# Shaping a minibinder against a Tir chaperone family protein

A tryptophan on a beta strand is the landmark of this binding site, on a Tir chaperone family protein from Desulfovibrionaceae. From there the site spreads across neighbouring strands, helices and loops, mixing nonpolar side chains with charged ones.

Target sequence: MVSLDDKVRALAVTAGWKPPRPEKDGSYRFRLEDGLDLKIFSPDGRWCFLLAELLSLPEAGHDRDSLLRNVAGQQAGICRERASVVALEHQEDPAARDRDRLILQSRMPVDVPQQRFDDAVRDFLNDLAWWKKSLGGSPREELSSMFSLSGTFFGGVY

Starting binder, 83 residues: MILTLEEAKEKVLEAIEKAKEKYPKNSAGGPPIIYDPEVDILIPLLRISKDDLFVGILELGEDRYFVVYENGELSAIKVEDLN

Co-folded model of the target and the binder:
């Protein structure tokens, strides 16, 4: 019987990541390039979950509802093609950061073949990067990079 | 044990009623995820609280449904049937 620990360690070797050590709660955390932060855990030994934070939500109001409508619409358009799902996560612990957040999550059986586990993690990270660019990237980040890269300001008035 | 779609929709409605009761309209309201491995169900939810609209992907065994709750009614359609 292959444990989650065995699968995560094999994944780390294949991906060239540092050998993981479980957190106190038994989960595995990988801090990846570009600020991507992956959590892998099994609450029941049957299902393995992949989880990542997408963003902290703004306070309840128009901006929050607008964001959530956008997310819901995009998810409807892509859910046929992706195993991952965006969800709300509420923080009810007063000692934790008291913020609601969007998370990306998927699940798979713990006992899938190693290749399927590795492929699912890769697909999840691709989905995560896609969402973070769509939701968390500044719409003006590319324009700012263009202006900054040249060392010359192109924003002359015409 | 795998629930029927109608039994799973009842669990989604239960989760939504708990969210509405715990978190009033125009708040962040509700548990974002319902997970019950004994009946093989997972229901991550989004809530657009101004319209009291809930949207999610119901995973029921190997089937996945796009679900919408609006105006007291819950609809579910297989994700393969979305256009």
């Amino acid at each position: 019987m292959v444990s989650l620990d065995d699968k995560v360690r094999a994944l780390a070797v294949t991906a060239g990541w540092k050998p993981p050590r479980p957190e106190k709660d038994g989960s595995y955390r990988f801090r990846l390039e570009d600020g991507l932060d992956l959590k892998i855990f099994s609450p029941d030994g049957r299902w393995c979950f992949l989880l990542a934070e997408l963003l902290s939500l703004p306070e309840a109001g128009h901006d929050r509802d607008s964001l959530l409508r956008n997310v819901a619409g995009q998810q409807a358009g892509i859910c046929r093609e992706r195993a991952s799902v965006v969800a709300l996560e509420h923080q009810e612990d007063p000692a934790a950061r008291d913020r609601d957040r969007l998370i990306l999550q998927s699940r798979m059986p713990v006992d899938v073949p190693q290749q399927r586990f590795d492929d699912a993690v890769r697909d999840f990270l691709n989905d995560l990067a896609w969402w973070k660019k769509s939701l968390g990237g500044s719409p003006r980040e590319e324009l700012s990079s263009m202006f900054s890269l040249s060392g010359t300001f192109f924003g002359g008035v015409y | 044990m795998i629930l029927t779609l109608e039994e799973a929709k009842e669990k989604v409605l239960e989760a939504i009623e708990k969210a509405k009761e715990k978190y009033p309209k125009n708040s962040a309201g509700g548990p974002p995820i319902i997970y019950d491995p004994e009946v093989d169900i997972l229901i991550p939810l989004l809530r657009i609280s101004k319209d009291d609209l809930f949207v999610g992907i119901l995973e029921l065994g190997e089937d996945r449904y796009f679900v919408v709750y609006e105006n007291g009614e819950l609809s579910a359609i297989k994700v393969e049937d979305l256009n």

All structures and binding effects here are computed, not measured, and may be mistaken. Each round makes substitutions in the template, meaning the best binder so far.

## Round 1: p.Pro32Ile, p.Leu42Tyr, p.Lys50Asp

Binder Leu42, on strand 2, rests against target Phe49 and Arg107, while the binder's loop residues Pro32 and Lys50 graze target His90 and Asp65, respectively. Incorporating these substitutions is predicted to leave affinity about the same, so the template stays.

Tyr42 keeps leucine's partners and hydrogen-bonds to target Gln105, Ile32 meets target Leu88 and Glu89, and Asp50 makes a backbone hydrogen bond with target Asp65. Repulsion between the aspartates may offset the additions.

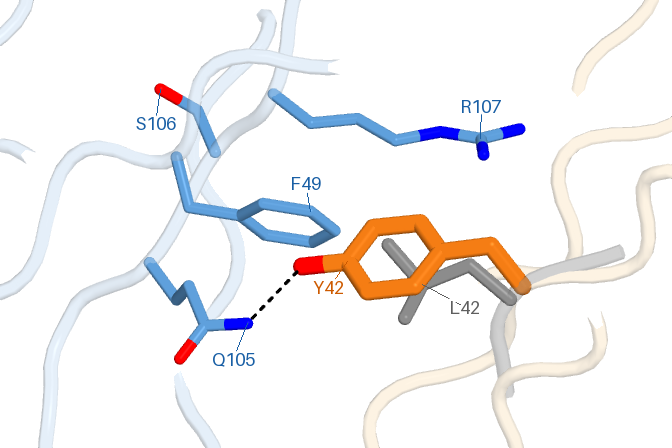
The p.Leu42Tyr site, with the old side chain gray, the new one orange, and target Phe49, Gln105, Ser106 and Arg107 blue. Dashes in these pictures mark polar contacts in a single prediction; the text counts only contacts that most of the models share.

## Round 2: p.Leu46Val

On binder strand 2, Leu46 nestles among target Ala72, Val86, Ala87 and Leu88. Relative to the template, valine is predicted to be neutral for binding and is not kept.

Val46 touches target Leu68 and Ala87, suggesting that a smaller nonpolar side chain can find comparable packing here.

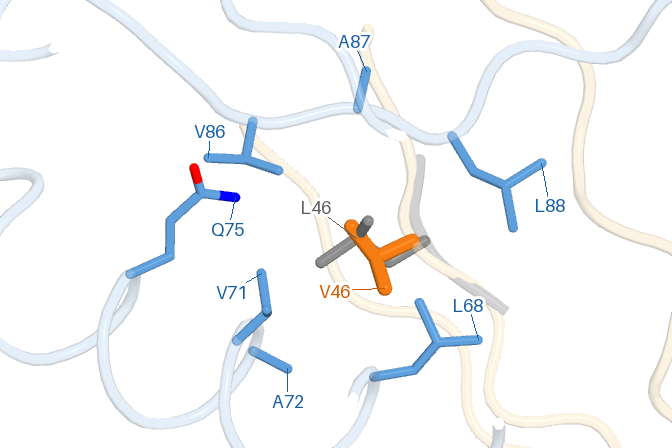
The p.Leu46Val site among target Leu68, Ala72, Val86, Ala87 and Leu88.

## Round 3: p.Gly29Thr, p.Pro32Ile, p.Ile48Arg

Binder Ile48, on strand 2, lies against the target's helical Leu68 and Arg69. The binder's loop residues Gly29 and Pro32 brush target His90. The computed verdict is a large loss.

The binder shifts, Arg48 finds no stable partner, and Thr29 and Ile32 make only glancing contact. A positive charge near target Arg69 is a plausible cause, though it is not tested alone.

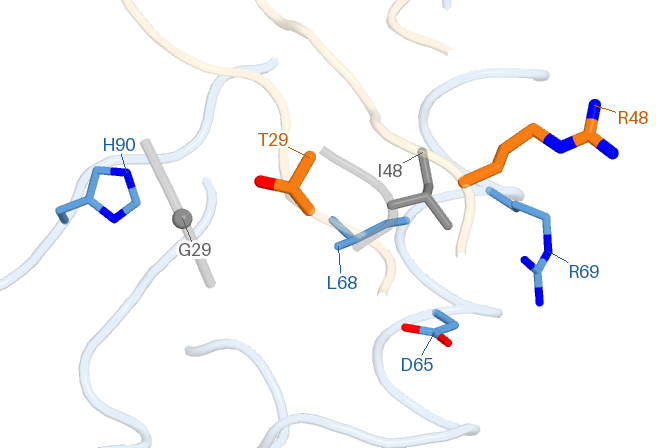
The p.Ile48Arg and p.Gly29Thr sites with target Asp65, Leu68, Arg69 and His90.

## Round 4: p.Leu45Ile, p.Ile48Asp, p.Glu59Trp

On binder strand 2, Leu45 pairs backbones with target Leu88, and Ile48 covers target Leu68 and Arg69. Binder Glu59, on strand 3, forms a salt bridge with target Arg107. This variant is modelled as detrimental.

Asp48 bridges to target Arg69, and Trp59 spreads over target Phe49, Val85 and Gln105 through Arg107. However, the backbone pairing and the Arg107 salt bridge disappear, and the new contacts apparently cannot compensate.

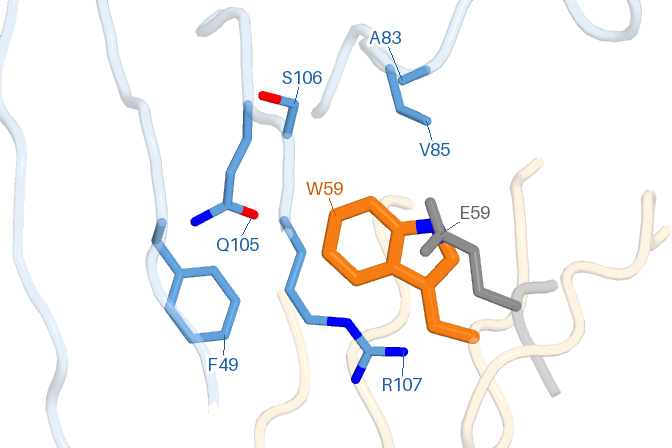
The p.Glu59Trp site with target Phe49, Val85, Gln105 and Arg107.

## Round 5: p.Asn26Gly

Asn26, in a binder loop, only skims target Ala60. The bottom line of the prediction is that binding is essentially unaffected, and the template stands.

Gly26 has no lasting contact, while binder Ser27 gains a backbone hydrogen bond with target Arg64. The asparagine side chain probably contributes little.

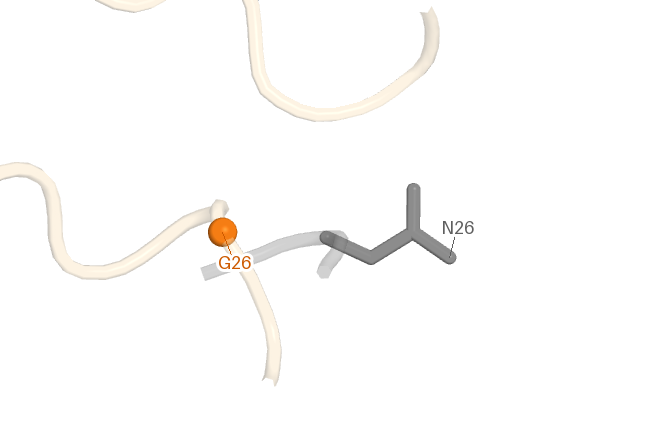
The p.Asn26Gly site, with the old binder laid onto the new pose and no target residue near enough to draw.

## Round 6: p.Gly29Gln, p.Tyr35Phe, p.Asp40Trp

Binder Tyr35, on strand 1, hydrogen-bonds to target Asp44 and leans on target Trp47 and Phe49. Binder Asp40, on strand 2, touches the same tryptophan and pairs with target Arg107, while binder Gly29 grazes target His90. The computed result is weaker binding.

Neither Phe35 nor Trp40 holds a contact, and Gln29 scarcely reaches the target. The lost hydroxyl and carboxylate may anchor this region in a way that aromatic bulk cannot.

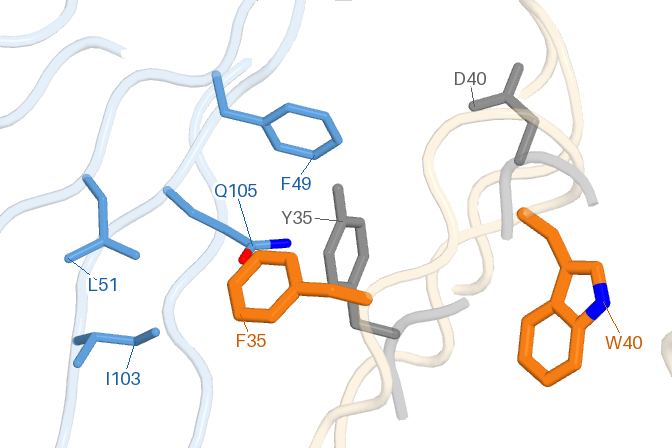
The p.Asp40Trp and p.Tyr35Phe sites, with the old binder laid onto the new pose, beside target Phe49, Leu51, Ile103 and Gln105.

## Round 7: p.Pro32Tyr, p.Ile41Pro, p.Ile48Phe

Binder Pro32 and Ile41, the latter on strand 2, lightly touch target His90 and Arg107, respectively. Binder Ile48 sits on target Leu68 and Arg69. Incorporating this set is not expected to alter affinity much, and the template is retained.

Tyr32 meets target Glu89, Pro41 has no regular partner, and Phe48 covers target Asp65, Leu68 and Arg69. Unlike the charged residues tried at position 48, phenylalanine preserves the packing, which may explain the tolerance.

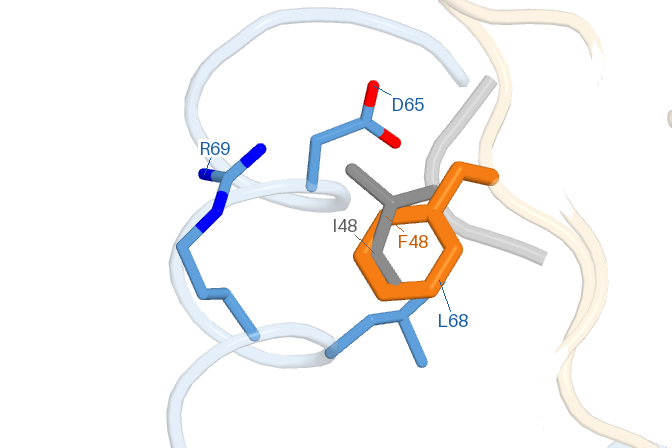
The p.Ile48Phe site with target Asp65, Leu68 and Arg69.

## Round 8: p.Ile33Met, p.Lys50Glu, p.Phe66Trp

In the binder's loops, Ile33 contacts target Ala87 and Lys50 brushes target Asp65. Binder Phe66, on strand 4, rests on target Ala76. Relative to the template, the combination is predicted to be beneficial, and all three substitutions are carried forward.

Glu50 forms a salt bridge with target Arg69, touches target His62 and makes a backbone hydrogen bond with target Asp65, despite their like charges. Trp66 extends to target Gln75, while Met33 merely grazes target Gln105. Charge pairing and broader packing could both help, but no substitution can take the credit alone.

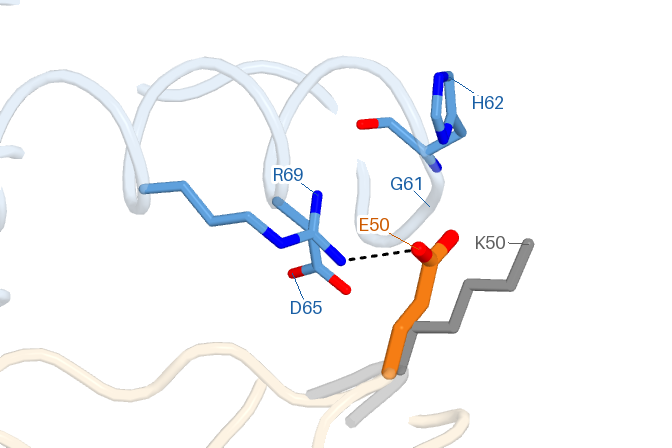
The p.Lys50Glu site with target Gly61, His62, Asp65 and Arg69.

## Round 9: p.Tyr35Ser, p.Asp40Ile, p.Pro44Met

Binder Tyr35 engages target Pro43, Asp44 and Phe49, and binder Asp40 holds target Trp47 and Arg107. Binder Pro44, on strand 2, lies against target Val85. The predicted verdict is a loss.

Ser35 and Ile40 let go of the target, and the binder moves, with Met44 reaching target Val71 and Ala72. As in round 6, removing the tyrosine and aspartate may be costly, although methionine could also drive the shift.

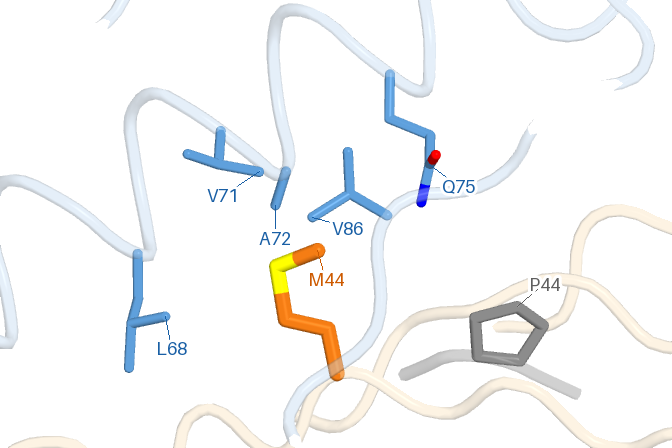
The p.Pro44Met site, with the old binder laid onto the new pose, near target Leu68, Val71, Ala72, Gln75 and Val86.

## Round 10: p.Val79Tyr

Val79, in a loop near the binder's C terminus, fits against target Cys79 and Arg80. The tyrosine variant is modelled as strongly detrimental.

Tyr79 touches the same residues, so the contacts do not explain the result. The large ring may simply be harder to accommodate.

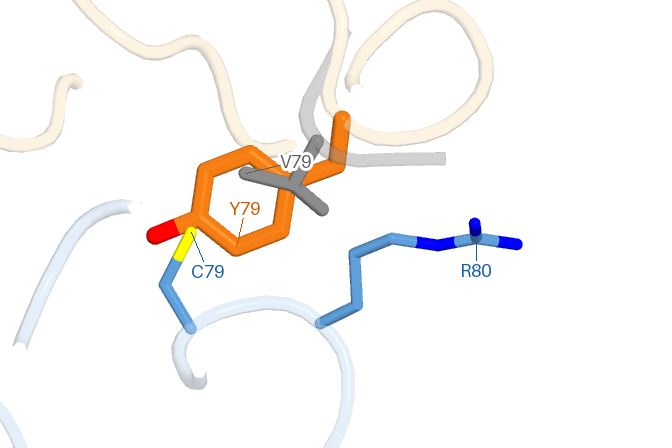
The p.Val79Tyr site with target Cys79 and Arg80.

## Round 11: p.Pro44Ser

Binder Pro44, resting on target Val85, now changes alone. The bottom line is improved predicted binding, and Ser44 joins the template.

Serine hydrogen-bonds to target Gln105 and touches target Ala87. Binder Gly30 and Pro32 engage target His90, and binder Met33 gains target Ala87, although binder Leu45 loses its backbone pairing with target Leu88. A small polar residue may let the strand and nearby loop settle better than rigid proline or bulky methionine does.

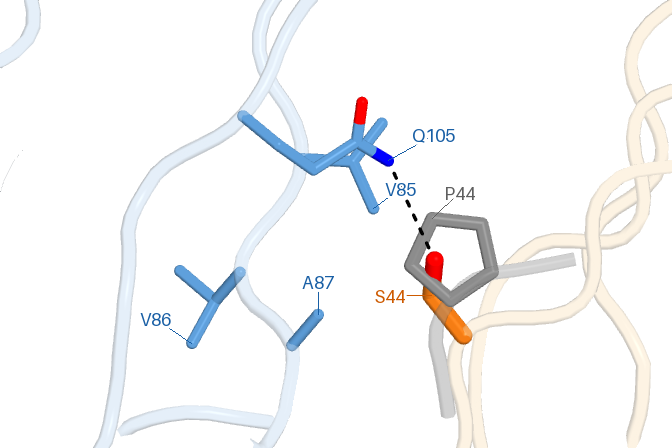
The p.Pro44Ser site with target Val85, Val86, Ala87 and Gln105.

## Round 12: p.Glu50Lys

This reversion replaces binder Glu50, which interacts with target His62, Asp65 and Arg69. Computed binding is about unaltered, so the template keeps glutamate.

Lys50 only brushes target Asp65. The lost salt bridge seems worth little overall, perhaps because glutamate also pays for sitting near that aspartate.

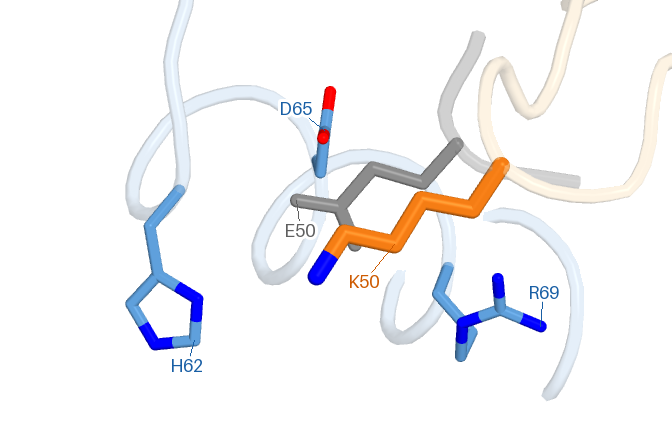
The p.Glu50Lys site with target His62, Asp65 and Arg69.

## Round 13: p.Asn26Gly, p.Pro32Val, p.Met33Glu

Binder Asn26 now makes a backbone hydrogen bond with target Arg64, and binder Pro32 leans on target His90. Binder Met33 lies against target Ala87 and Gln105 and pairs backbones with target Leu88. Incorporating these substitutions is predicted to reduce affinity.

Gly26 and Val32 lack stable contacts, Glu33 only skims methionine's partners, and binder Gly30 loses its bond to target His90. Since positions 26 and 32 tolerate change in the starting design, a charge beside nonpolar target Ala87 is the likelier cause, though the template now differs.

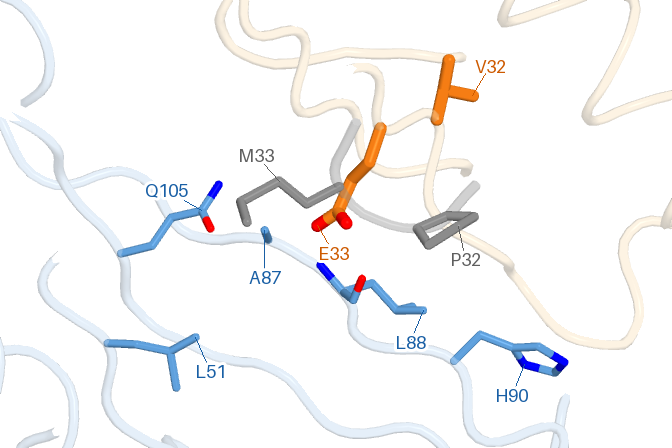
The p.Met33Glu and p.Pro32Val sites with target Leu51, Ala87, Leu88, His90 and Gln105.

## Round 14: p.Trp66Phe

Binder Trp66 spans the target's helical Gln75 and Ala76. Restoring phenylalanine is expected to be neutral relative to the template, which keeps tryptophan.

Phe66 retains target Ala76, so the smaller ring seems sufficient. With round 12, this hints that Met33 matters to the gain in round 8, but that substitution is never isolated, and both reversions are made with Ser44 present.

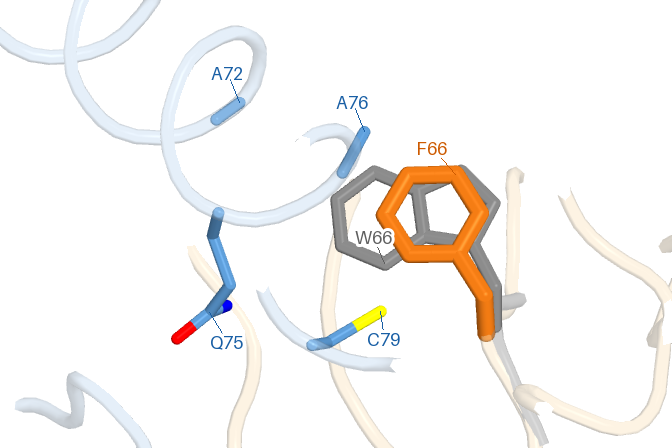
The p.Trp66Phe site with target Ala72, Gln75, Ala76 and Cys79.

## Round 15: p.Gly30Asn

Gly30, in a binder loop, makes a backbone hydrogen bond with target His90. The modelled verdict on asparagine is a loss.

Asn30 lies against target Leu88 instead. Glycine's flexibility probably allows a loop shape that supports the hydrogen bond.

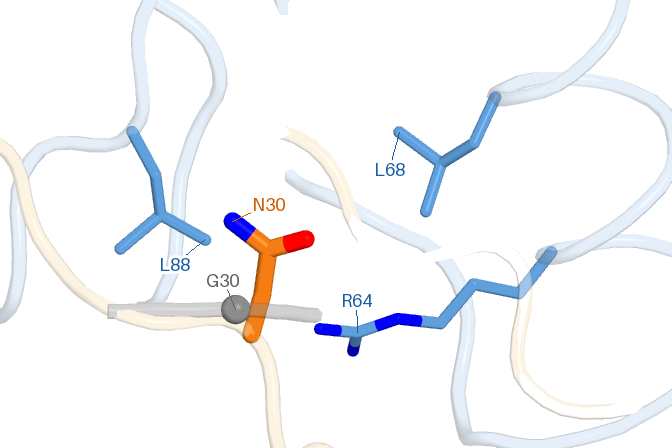
The p.Gly30Asn site with target Arg64, Leu68 and Leu88.

## What this target wants

The best design is the template from round 11, carrying p.Ile33Met, p.Pro44Ser, p.Lys50Glu and p.Phe66Trp. It is predicted to bind far better than the start, and its interface is modelled with confidence.

Final sequence: MILTLEEAKEKVLEAIEKAKEKYPKNSAGGPPMIYDPEVDILISLLRISEDDLFVGILELGEDRYWVVYENGELSAIKVEDLN

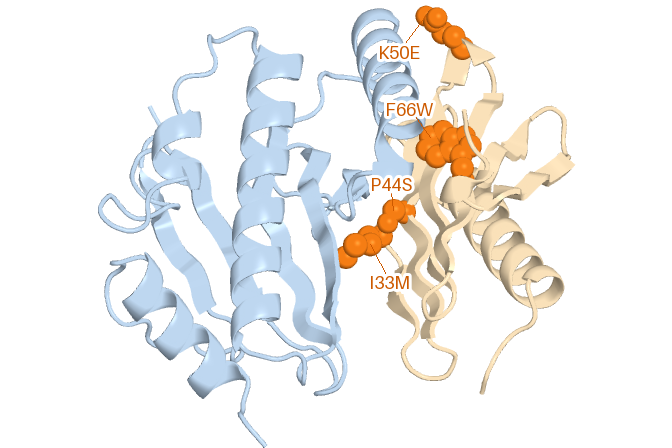
The final complex, with the target pale blue, the binder pale orange and side chains that differ from the start as orange spheres.

Along the target's strands and adjoining loops, the predictions favor specific polar partners set among packing contacts. Binder Tyr35 offers a hydroxyl to target Asp44 and a ring to target Trp47 and Phe49, while the binder's acidic Asp40 and Glu59 pair with target Arg107. Small, polar Ser44 on the binder reaches target Gln105 and is the only substitution predicted to help on its own. The nearby binder loop does best with flexible Gly30 and nonpolar Met33.

Against the target's helices, the predictions favor nonpolar side chains at binder positions 46 and 48, an aromatic ring at 66 and compact valine at 79. Binder position 50 accepts either charge.

The clearest things to avoid in the binder are tyrosine at 79 and asparagine at 30. Predictions for combined substitutions also argue, less directly, against charges at 33 or 48 and against giving up the polar groups at 35, 40 and 59.